# Fitting a helical minibinder to a bacterial PTS EIIB protein

The target is a bacterial PTS EIIB type-4 domain-containing protein: MIKSLRIDSRLIHGQIVEGWLKFIMADEVLIIDDFIRESPFEKKILRFALPPEIDLEVLSITEAAARWTEISASSKRFFILLQSVDMLSRFYGCLLGSRPPLPPLPPVNLGLINFMDSKTLLTKAVYLDEREREQIKVLIESDVEIYAQALPSNEKISIAALLEGGNVKAPGNTDE

The starting design is a 67-residue minibinder: GMSREEMMIQRLRRISAFIRQKAKKRIKENGGGDEEAQEKFEEKMEEVLDEIEEEIRRLERLLEEEE

The predicted pose of the binder on its target:
Amino acid sequence: MIKSLRIDSRLIHGQIVEGWLKFIMADEVLIIDDFIRESPFEKKILRFALPPEIDLEVLSITEAAARWTEISASSKRFFILLQSVDMLSRFYGCLLGSRPPLPPLPPVNLGLINFMDSKTLLTKAVYLDEREREQIKVLIESDVEIYAQALPSNEKISIAALLEGGNVKAPGNTDE
Amino acid sequence: GMSREEMMIQRLRRISAFIRQKAKKRIKENGGGDEEAQEKFEEKMEEVLDEIEEEIRRLERLLEEEE
């Protein structure tokens, strides 16, 4: 079962290890990332950063989609991490393209997205550029729940509410 | 925007800092316990941290070549 799916540019850090993994009683961390999947070095350091009792898998987008039904139905408690909105958008596209239909995305936590050029603050520790905001709007329009929650003790903040409150809309995204 | 190399360097520095913090907590909790197990942990930690520093230097060299 998927206990949480989070976008986090840092992947493994204190909020994850001391907060989320303990809160959900995670059995496994699953990282969906095409680049890390091909890096024995990055897998090694991520493994060392995690507690030994928690399993780690790194899957490509296509591997994760191929196993999505299994992962969703598993008795294991999965904590899923992706580095970026773009990686999530690409993964979602892979799920939609699959036949027979795959289980939908669970609620998505925009946990931490670092500041970079052209990004502007959306909420605490979450910076997005215009492209990422558009990708998130598409996901929301597709009934994917997206929220921001840094720690389990924090209140969930609806991303849909934040994007509408900003008065800025991406071109072509008015859908009735 | 930030290149892939710059993003990777940033992430590697942050995870290196997290690993050092985790090691300090484990040493404090072990408080003079099994010295052999503590030495093996510290040796493994230094190996991992050295590998991270080597990768950072490799990425920094790639960035310099792009200029």

The target's site includes a helical stretch bearing hydrophobic Phe41, Ile45, Leu46, Phe48 and Ala49 alongside charged Glu42 and Lys44, and loops containing Ser9 to His13, Gln83 and Asn114. Two binder helices lie against it.

All structures and outcomes here come from computation, not experiment. Each variant is made from, and compared with, the best design so far, called the template.

## The second helix at target Lys44

Binder Glu51 forms a salt bridge with target Lys44. Is E51R a favourable change?

Result: No, it is predicted to be unfavourable. The binder cannot be placed reliably, though repulsion between two positive side chains is a plausible cause.

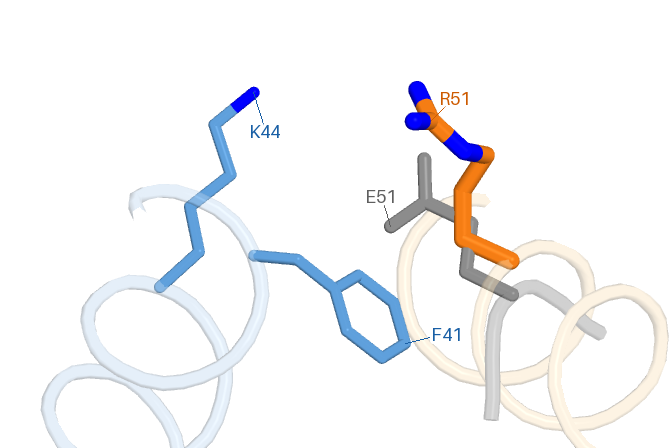
E51R, with the old side chain in gray, the new one in orange, and target Phe41 and Lys44 in blue. These views use one predicted model apiece and draw its polar contacts as dashes; the text follows the consensus of the predictions, so the two can differ.

The binder's own Lys44 rests on target Phe48, near the like charge of target Lys44. Does K44Y improve binding?

Result: No, predicted binding is worse. No dependable arrangement emerges to explain why removing that like charge fails to help.

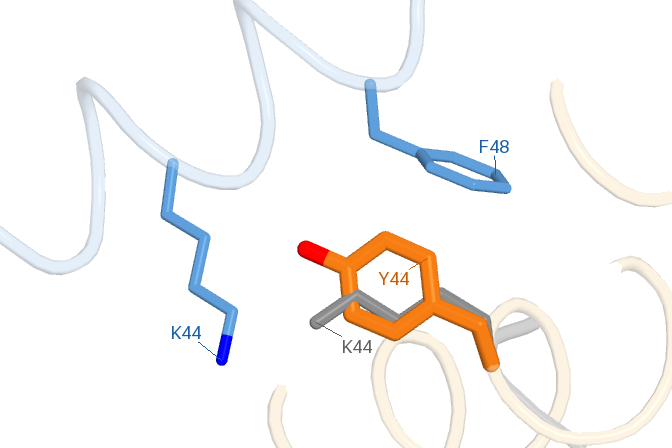
K44Y beside target Lys44 and Phe48.

## The first helix and the target's loops

Binder Phe18 touches target His13, Gly14, Val17 and Ala49; binder Lys22 hydrogen-bonds to the target backbone from Phe48 to Leu50; binder Ile52 meets target Ile45. Is binding increased, decreased or unchanged by F18E/K22Q/I52M?

Result: Decreased, in the prediction, with the binder's position uncertain. A charge replacing a well-packed ring may be costly, but the mutations cannot be separated.

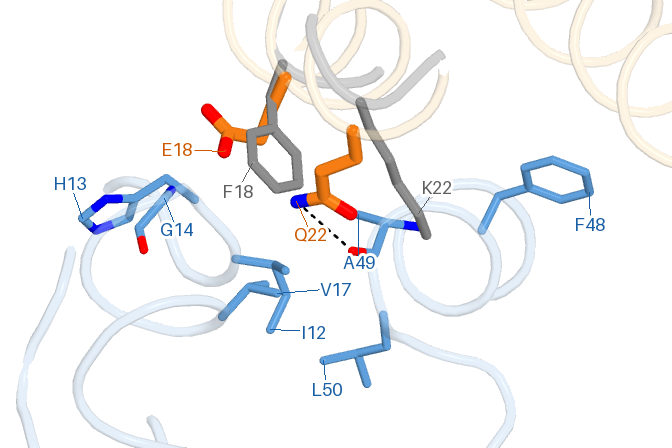
F18E/K22Q amid target residues including His13, Val17, Phe48 and Ala49.

Binder Arg11 makes a salt bridge to target Glu42 and a hydrogen bond to target Gln83. What would happen with R11Q?

Result: Probably little change in predicted binding, and the template stays. Glutamine instead hydrogen-bonds to the backbone of target Ser9, suggesting that the salt bridge is replaceable.

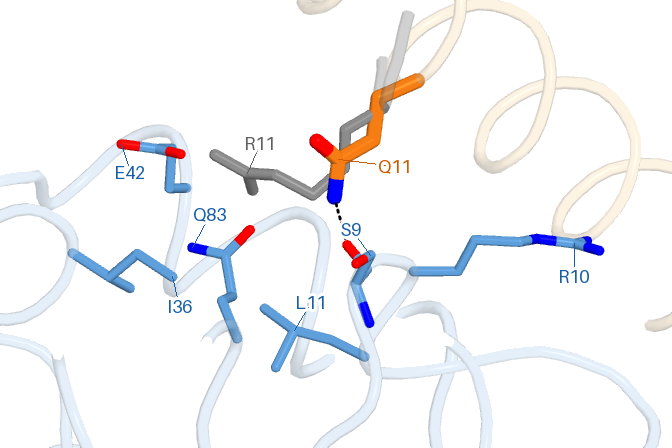
R11Q with target residues including Ser9, Glu42 and Gln83.

Return to binder Phe18, lying against target His13 and Val17, and binder Lys22, holding the target backbone. How does F18S/K22W affect recognition?

Result: Modelled recognition suffers, and no trustworthy complex forms. Serine presumably leaves a gap, while tryptophan cannot reproduce lysine's hydrogen bonding; either could be responsible.

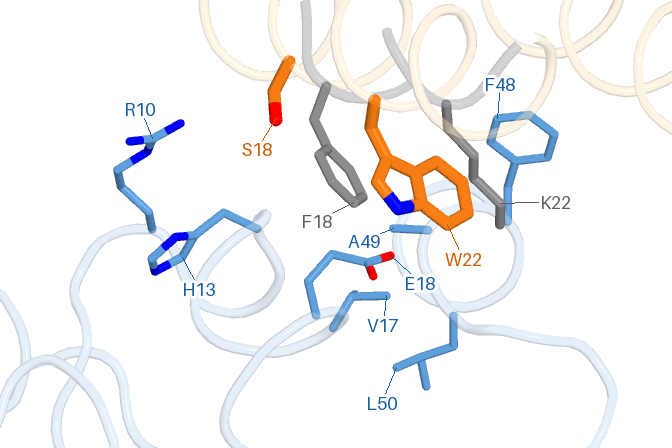
F18S/K22W with target residues including His13, Val17, Phe48 and Leu50.

## The target helix from Phe41 to Ala49

Binder Val48 leans on target Phe48. Can V48L be regarded as beneficial?

Result: No, on this template it is predicted to be detrimental. The modelled placement is too uncertain to say why.

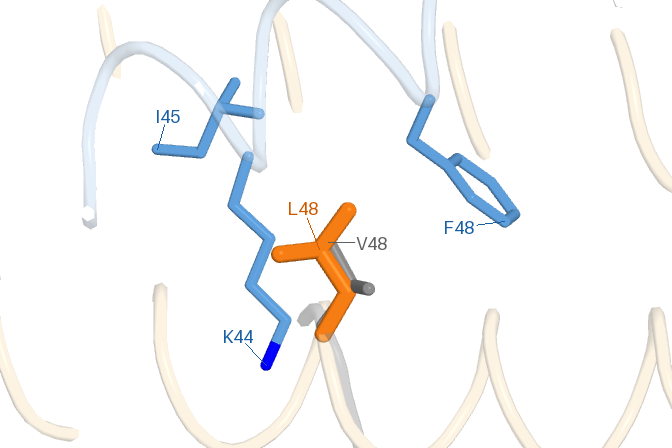
V48L facing target Lys44, Ile45 and Phe48.

Binder Leu12 contacts target Phe41, while binder Phe41 contacts target Phe48. Would you call L12F/F41Y favourable?

Result: Yes, the prediction is favourable, and this becomes the template. Binder Phe12 reaches target Phe41, Glu42 and Ile45, while binder Tyr41 keeps target Phe48. The broader packing at position 12 may explain the gain, although neither mutation is tested alone.

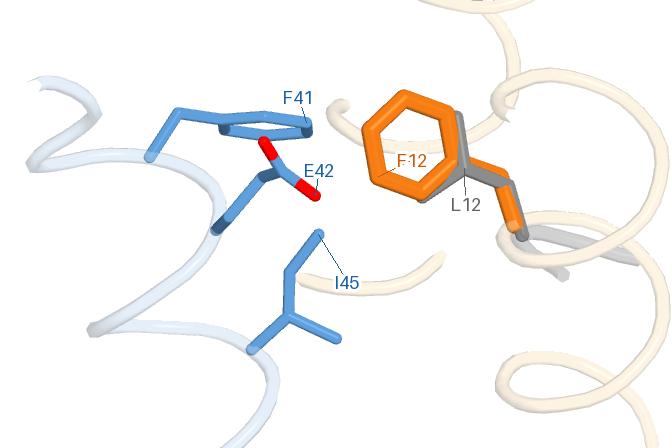
L12F against target Phe41, Glu42 and Ile45.

Binder Met2 only grazes target Met116, and binder Glu51 still pairs with target Lys44. Does M2I/E51R improve binding?

Result: No, it makes computed binding worse. Binder Ile2 finds no lasting contact. The arginine reaches target Phe41 but sits near target Lys44, again suggesting a charge penalty.

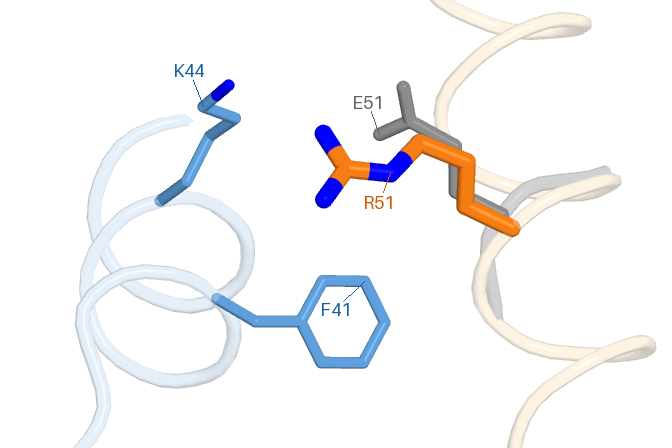
E51R near target Phe41 and Lys44.

E51W puts an uncharged ring in place of that same glutamate opposite target Lys44. Does binding rise, fall or hold steady?

Result: Predicted binding falls. Tryptophan lies against target Phe41 and Lys44, while binder Phe18 loses target Gly14. The added packing apparently cannot repay the lost salt bridge.

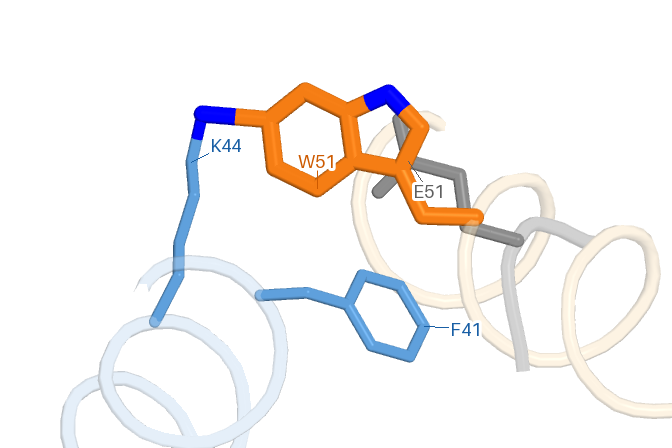
E51W beside target Phe41 and Lys44.

Binder Val48 still touches target Phe48. What would happen if V48L were introduced now, alongside L12F/F41Y?

Result: Predicted binding improves greatly, and the template takes V48L. Leucine spans target Lys44, Ile45 and Phe48, while binder Lys44 leaves target Phe48. Since this mutation hurt earlier, L12F/F41Y probably seats the helices so that the longer side chain fits.

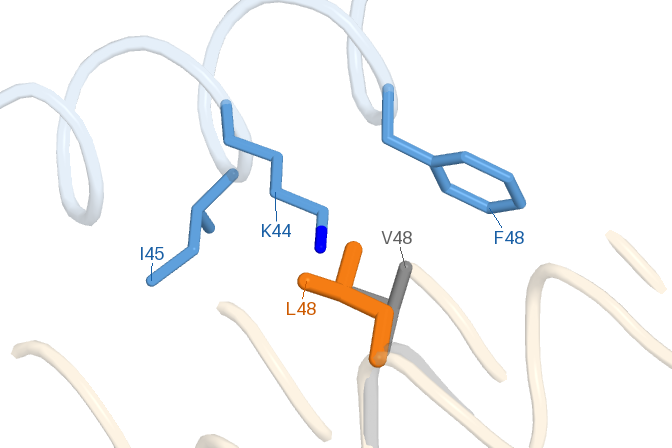
V48L with target Lys44, Ile45 and Phe48.

Besides that leucine's contacts, binder Met45 touches target Phe48 and binder Glu55 touches target Phe41. What does M45Q/L48Y/E55T do to recognition?

Result: Predicted recognition suffers badly, with no reliable placement. Added polarity and bulk around target Phe48 may be to blame.

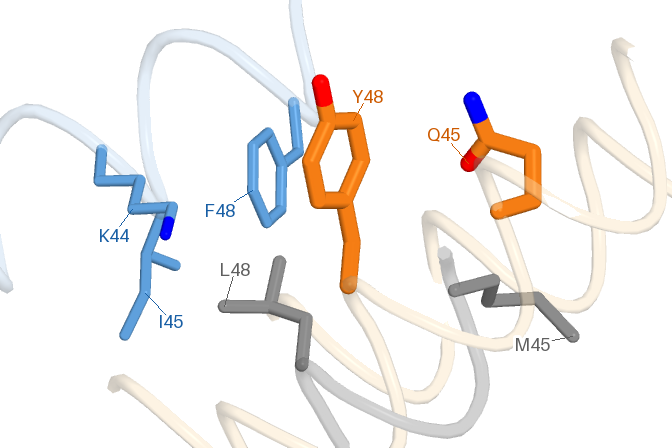
M45Q/L48Y near target Lys44, Ile45 and Phe48.

Binder Ile19 sits against target Phe48 and Ala49, sharing the ring with binder Met45. Is I19L/M45Q beneficial?

Result: No, it is computed to be strongly detrimental. Both replacements keep the same partners, so the contacts do not explain the loss. Glutamine's polarity or leucine's different branching might matter.

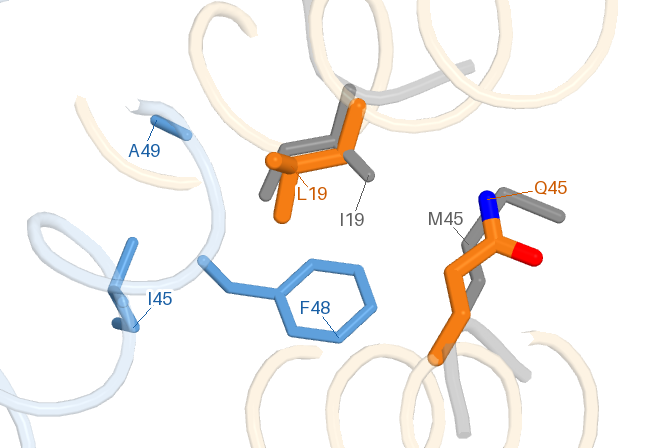
I19L/M45Q around target Ile45, Phe48 and Ala49.

## Between target Arg10 and the hydrophobic helix

Binder Arg14 rests against target Arg10, and binder Ile15 against target Ile45 and Ala49. Is R14Q/I15K a favourable change?

Result: No, the prediction is highly unfavourable. Binder Gln14 merely brushes target Arg10. Binder Lys15 keeps target Ile45 and pairs with target Glu42, while binder Arg11 loses its bonds to target Glu42 and Gln83. One salt bridge seemingly displaces another, at the price of a charge in a hydrophobic spot.

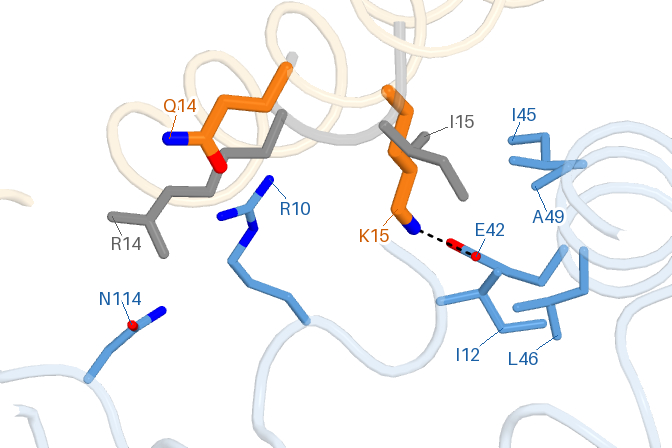
R14Q/I15K with target residues including Arg10, Glu42 and Ile45.

Take those same binder positions together with Phe18, which covers target His13, Gly14, Val17 and Ala49. Does R14H/I15F/F18L improve binding?

Result: No, modelled binding is far worse. Binder His14 hydrogen-bonds to target Arg10 and the Ile12 backbone, and binder Phe15 exchanges target Ala49 for Leu46. Binder Leu18 gains target Ile12 but loses Gly14 and Val17. The new bonds may not offset a poorer hydrophobic fit.

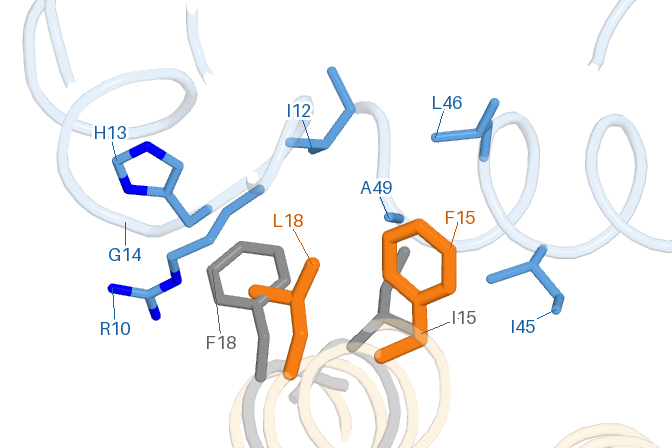
I15F/F18L among target residues including Ile12, His13, Leu46 and Ala49.

Binder Arg11 bonds to target Glu42 and Gln83, binder Lys25 now scarcely reaches target Glu18, and binder Met45 meets target Phe48. Is binding increased, decreased or unchanged by R11A/K25R/M45L?

Result: Decreased, as predicted binding goes. Binder Arg25 forms a salt bridge with target Glu18, and binder Leu45 and Lys44 touch target Phe48. However, binder Ala11 has no stable partner and binder Ile15 loses target Ala49, which may outweigh the gains.

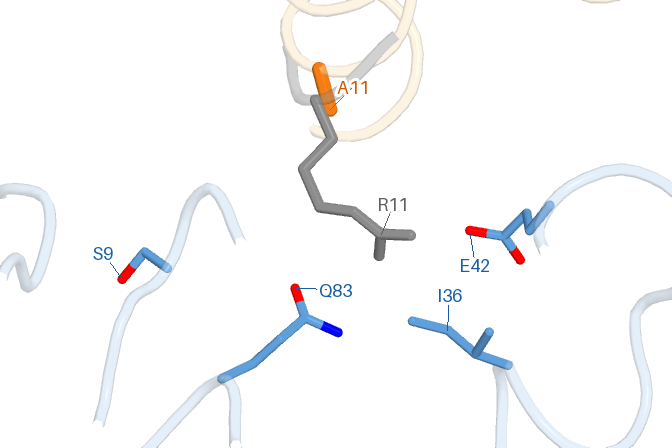
R11A with target Ser9, Ile36, Glu42 and Gln83.

The template retains Arg11 and its polar bonds, Arg14 against target Arg10, and Ile52 against target Phe41 and Ile45. What would R11F/R14Q/I52M do?

Result: Binding is predicted to improve, and all three mutations enter the template. Binder Phe11 nestles against target Arg10, Leu11 and Leu46. Binder Gln14 and Gln10 hydrogen-bond to target Asn114, and binder Met52 keeps isoleucine's partners. Elsewhere, binder Arg4 gains target Phe35, binder Phe18 gains target Ile12, and binder Glu55 leaves target Phe41. Aromatic packing and less positive charge near target Arg10 plausibly help, but no mutation can take sole credit.

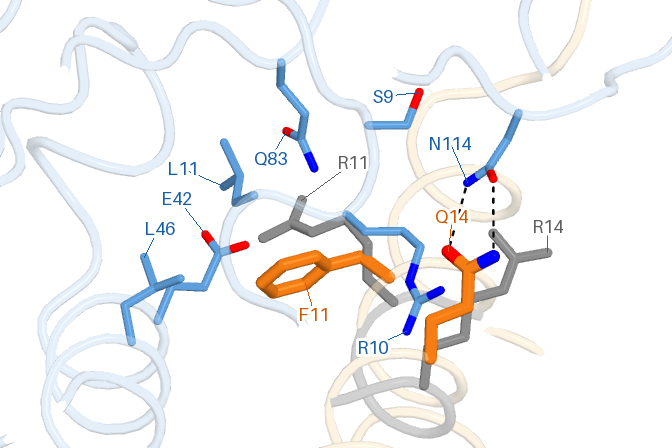
R11F/R14Q with target residues including Arg10, Leu11, Leu46 and Asn114.

Binder Leu48 now contacts target Lys44 and Phe48. How does L48Y alone affect recognition?

Result: Computed recognition suffers severely. Tyrosine touches target Ile45 and Phe48, but binder Gln10, Phe11 and Phe12 lose their links to target Asn114, Arg10 and Ile45, respectively. The larger ring may push the first helix out of position.

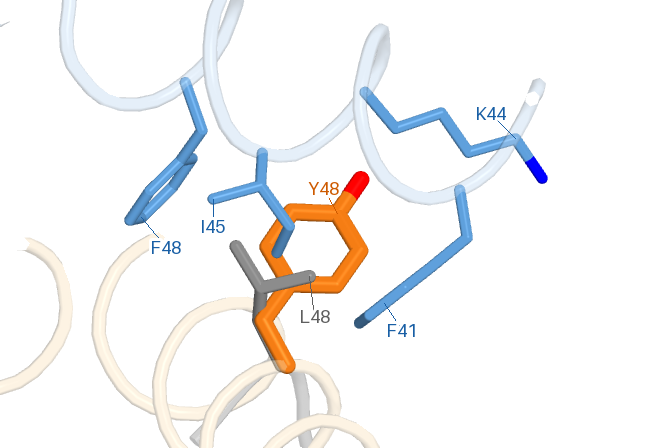
L48Y with target Phe41, Lys44, Ile45 and Phe48.

## The whole interface

The best design carries R11F/L12F/R14Q/F41Y/V48L/I52M. It has a confidently modelled interface and is predicted to bind far better than the starting design.

Its sequence is: GMSREEMMIQFFRQISAFIRQKAKKRIKENGGGDEEAQEKYEEKMEELLDEMEEEIRRLERLLEEEE

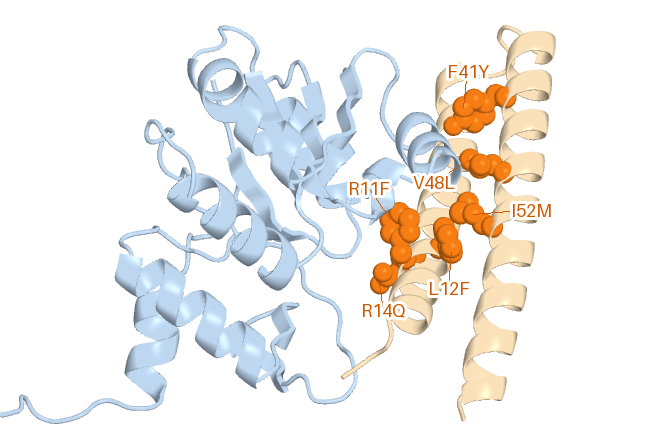
The final complex, with the target pale blue, the binder pale orange, and side chains that differ from the start as orange spheres.

What does this target want? The predictions favour broad hydrophobic cover of its helix and the neighbouring loop. On the binder's first helix, that means phenylalanines at 11, 12 and 18 and isoleucines at 15 and 19. On the second, it means an aromatic ring at 41, methionines at 45 and 52, and leucine at 48, which helps only once L12F/F41Y is present.

Around that core, they favour binder Glu51 opposite target Lys44, binder Lys22 against the target backbone, and binder Gln10 and Gln14 beside target Asn114.

They argue against arginine or tryptophan at binder position 51 and tyrosine at 44 or 48. Less certainly, because these mutations come in groups, they also discourage charges at 15 and 18, very small residues at 11 and 18, and glutamine at 45.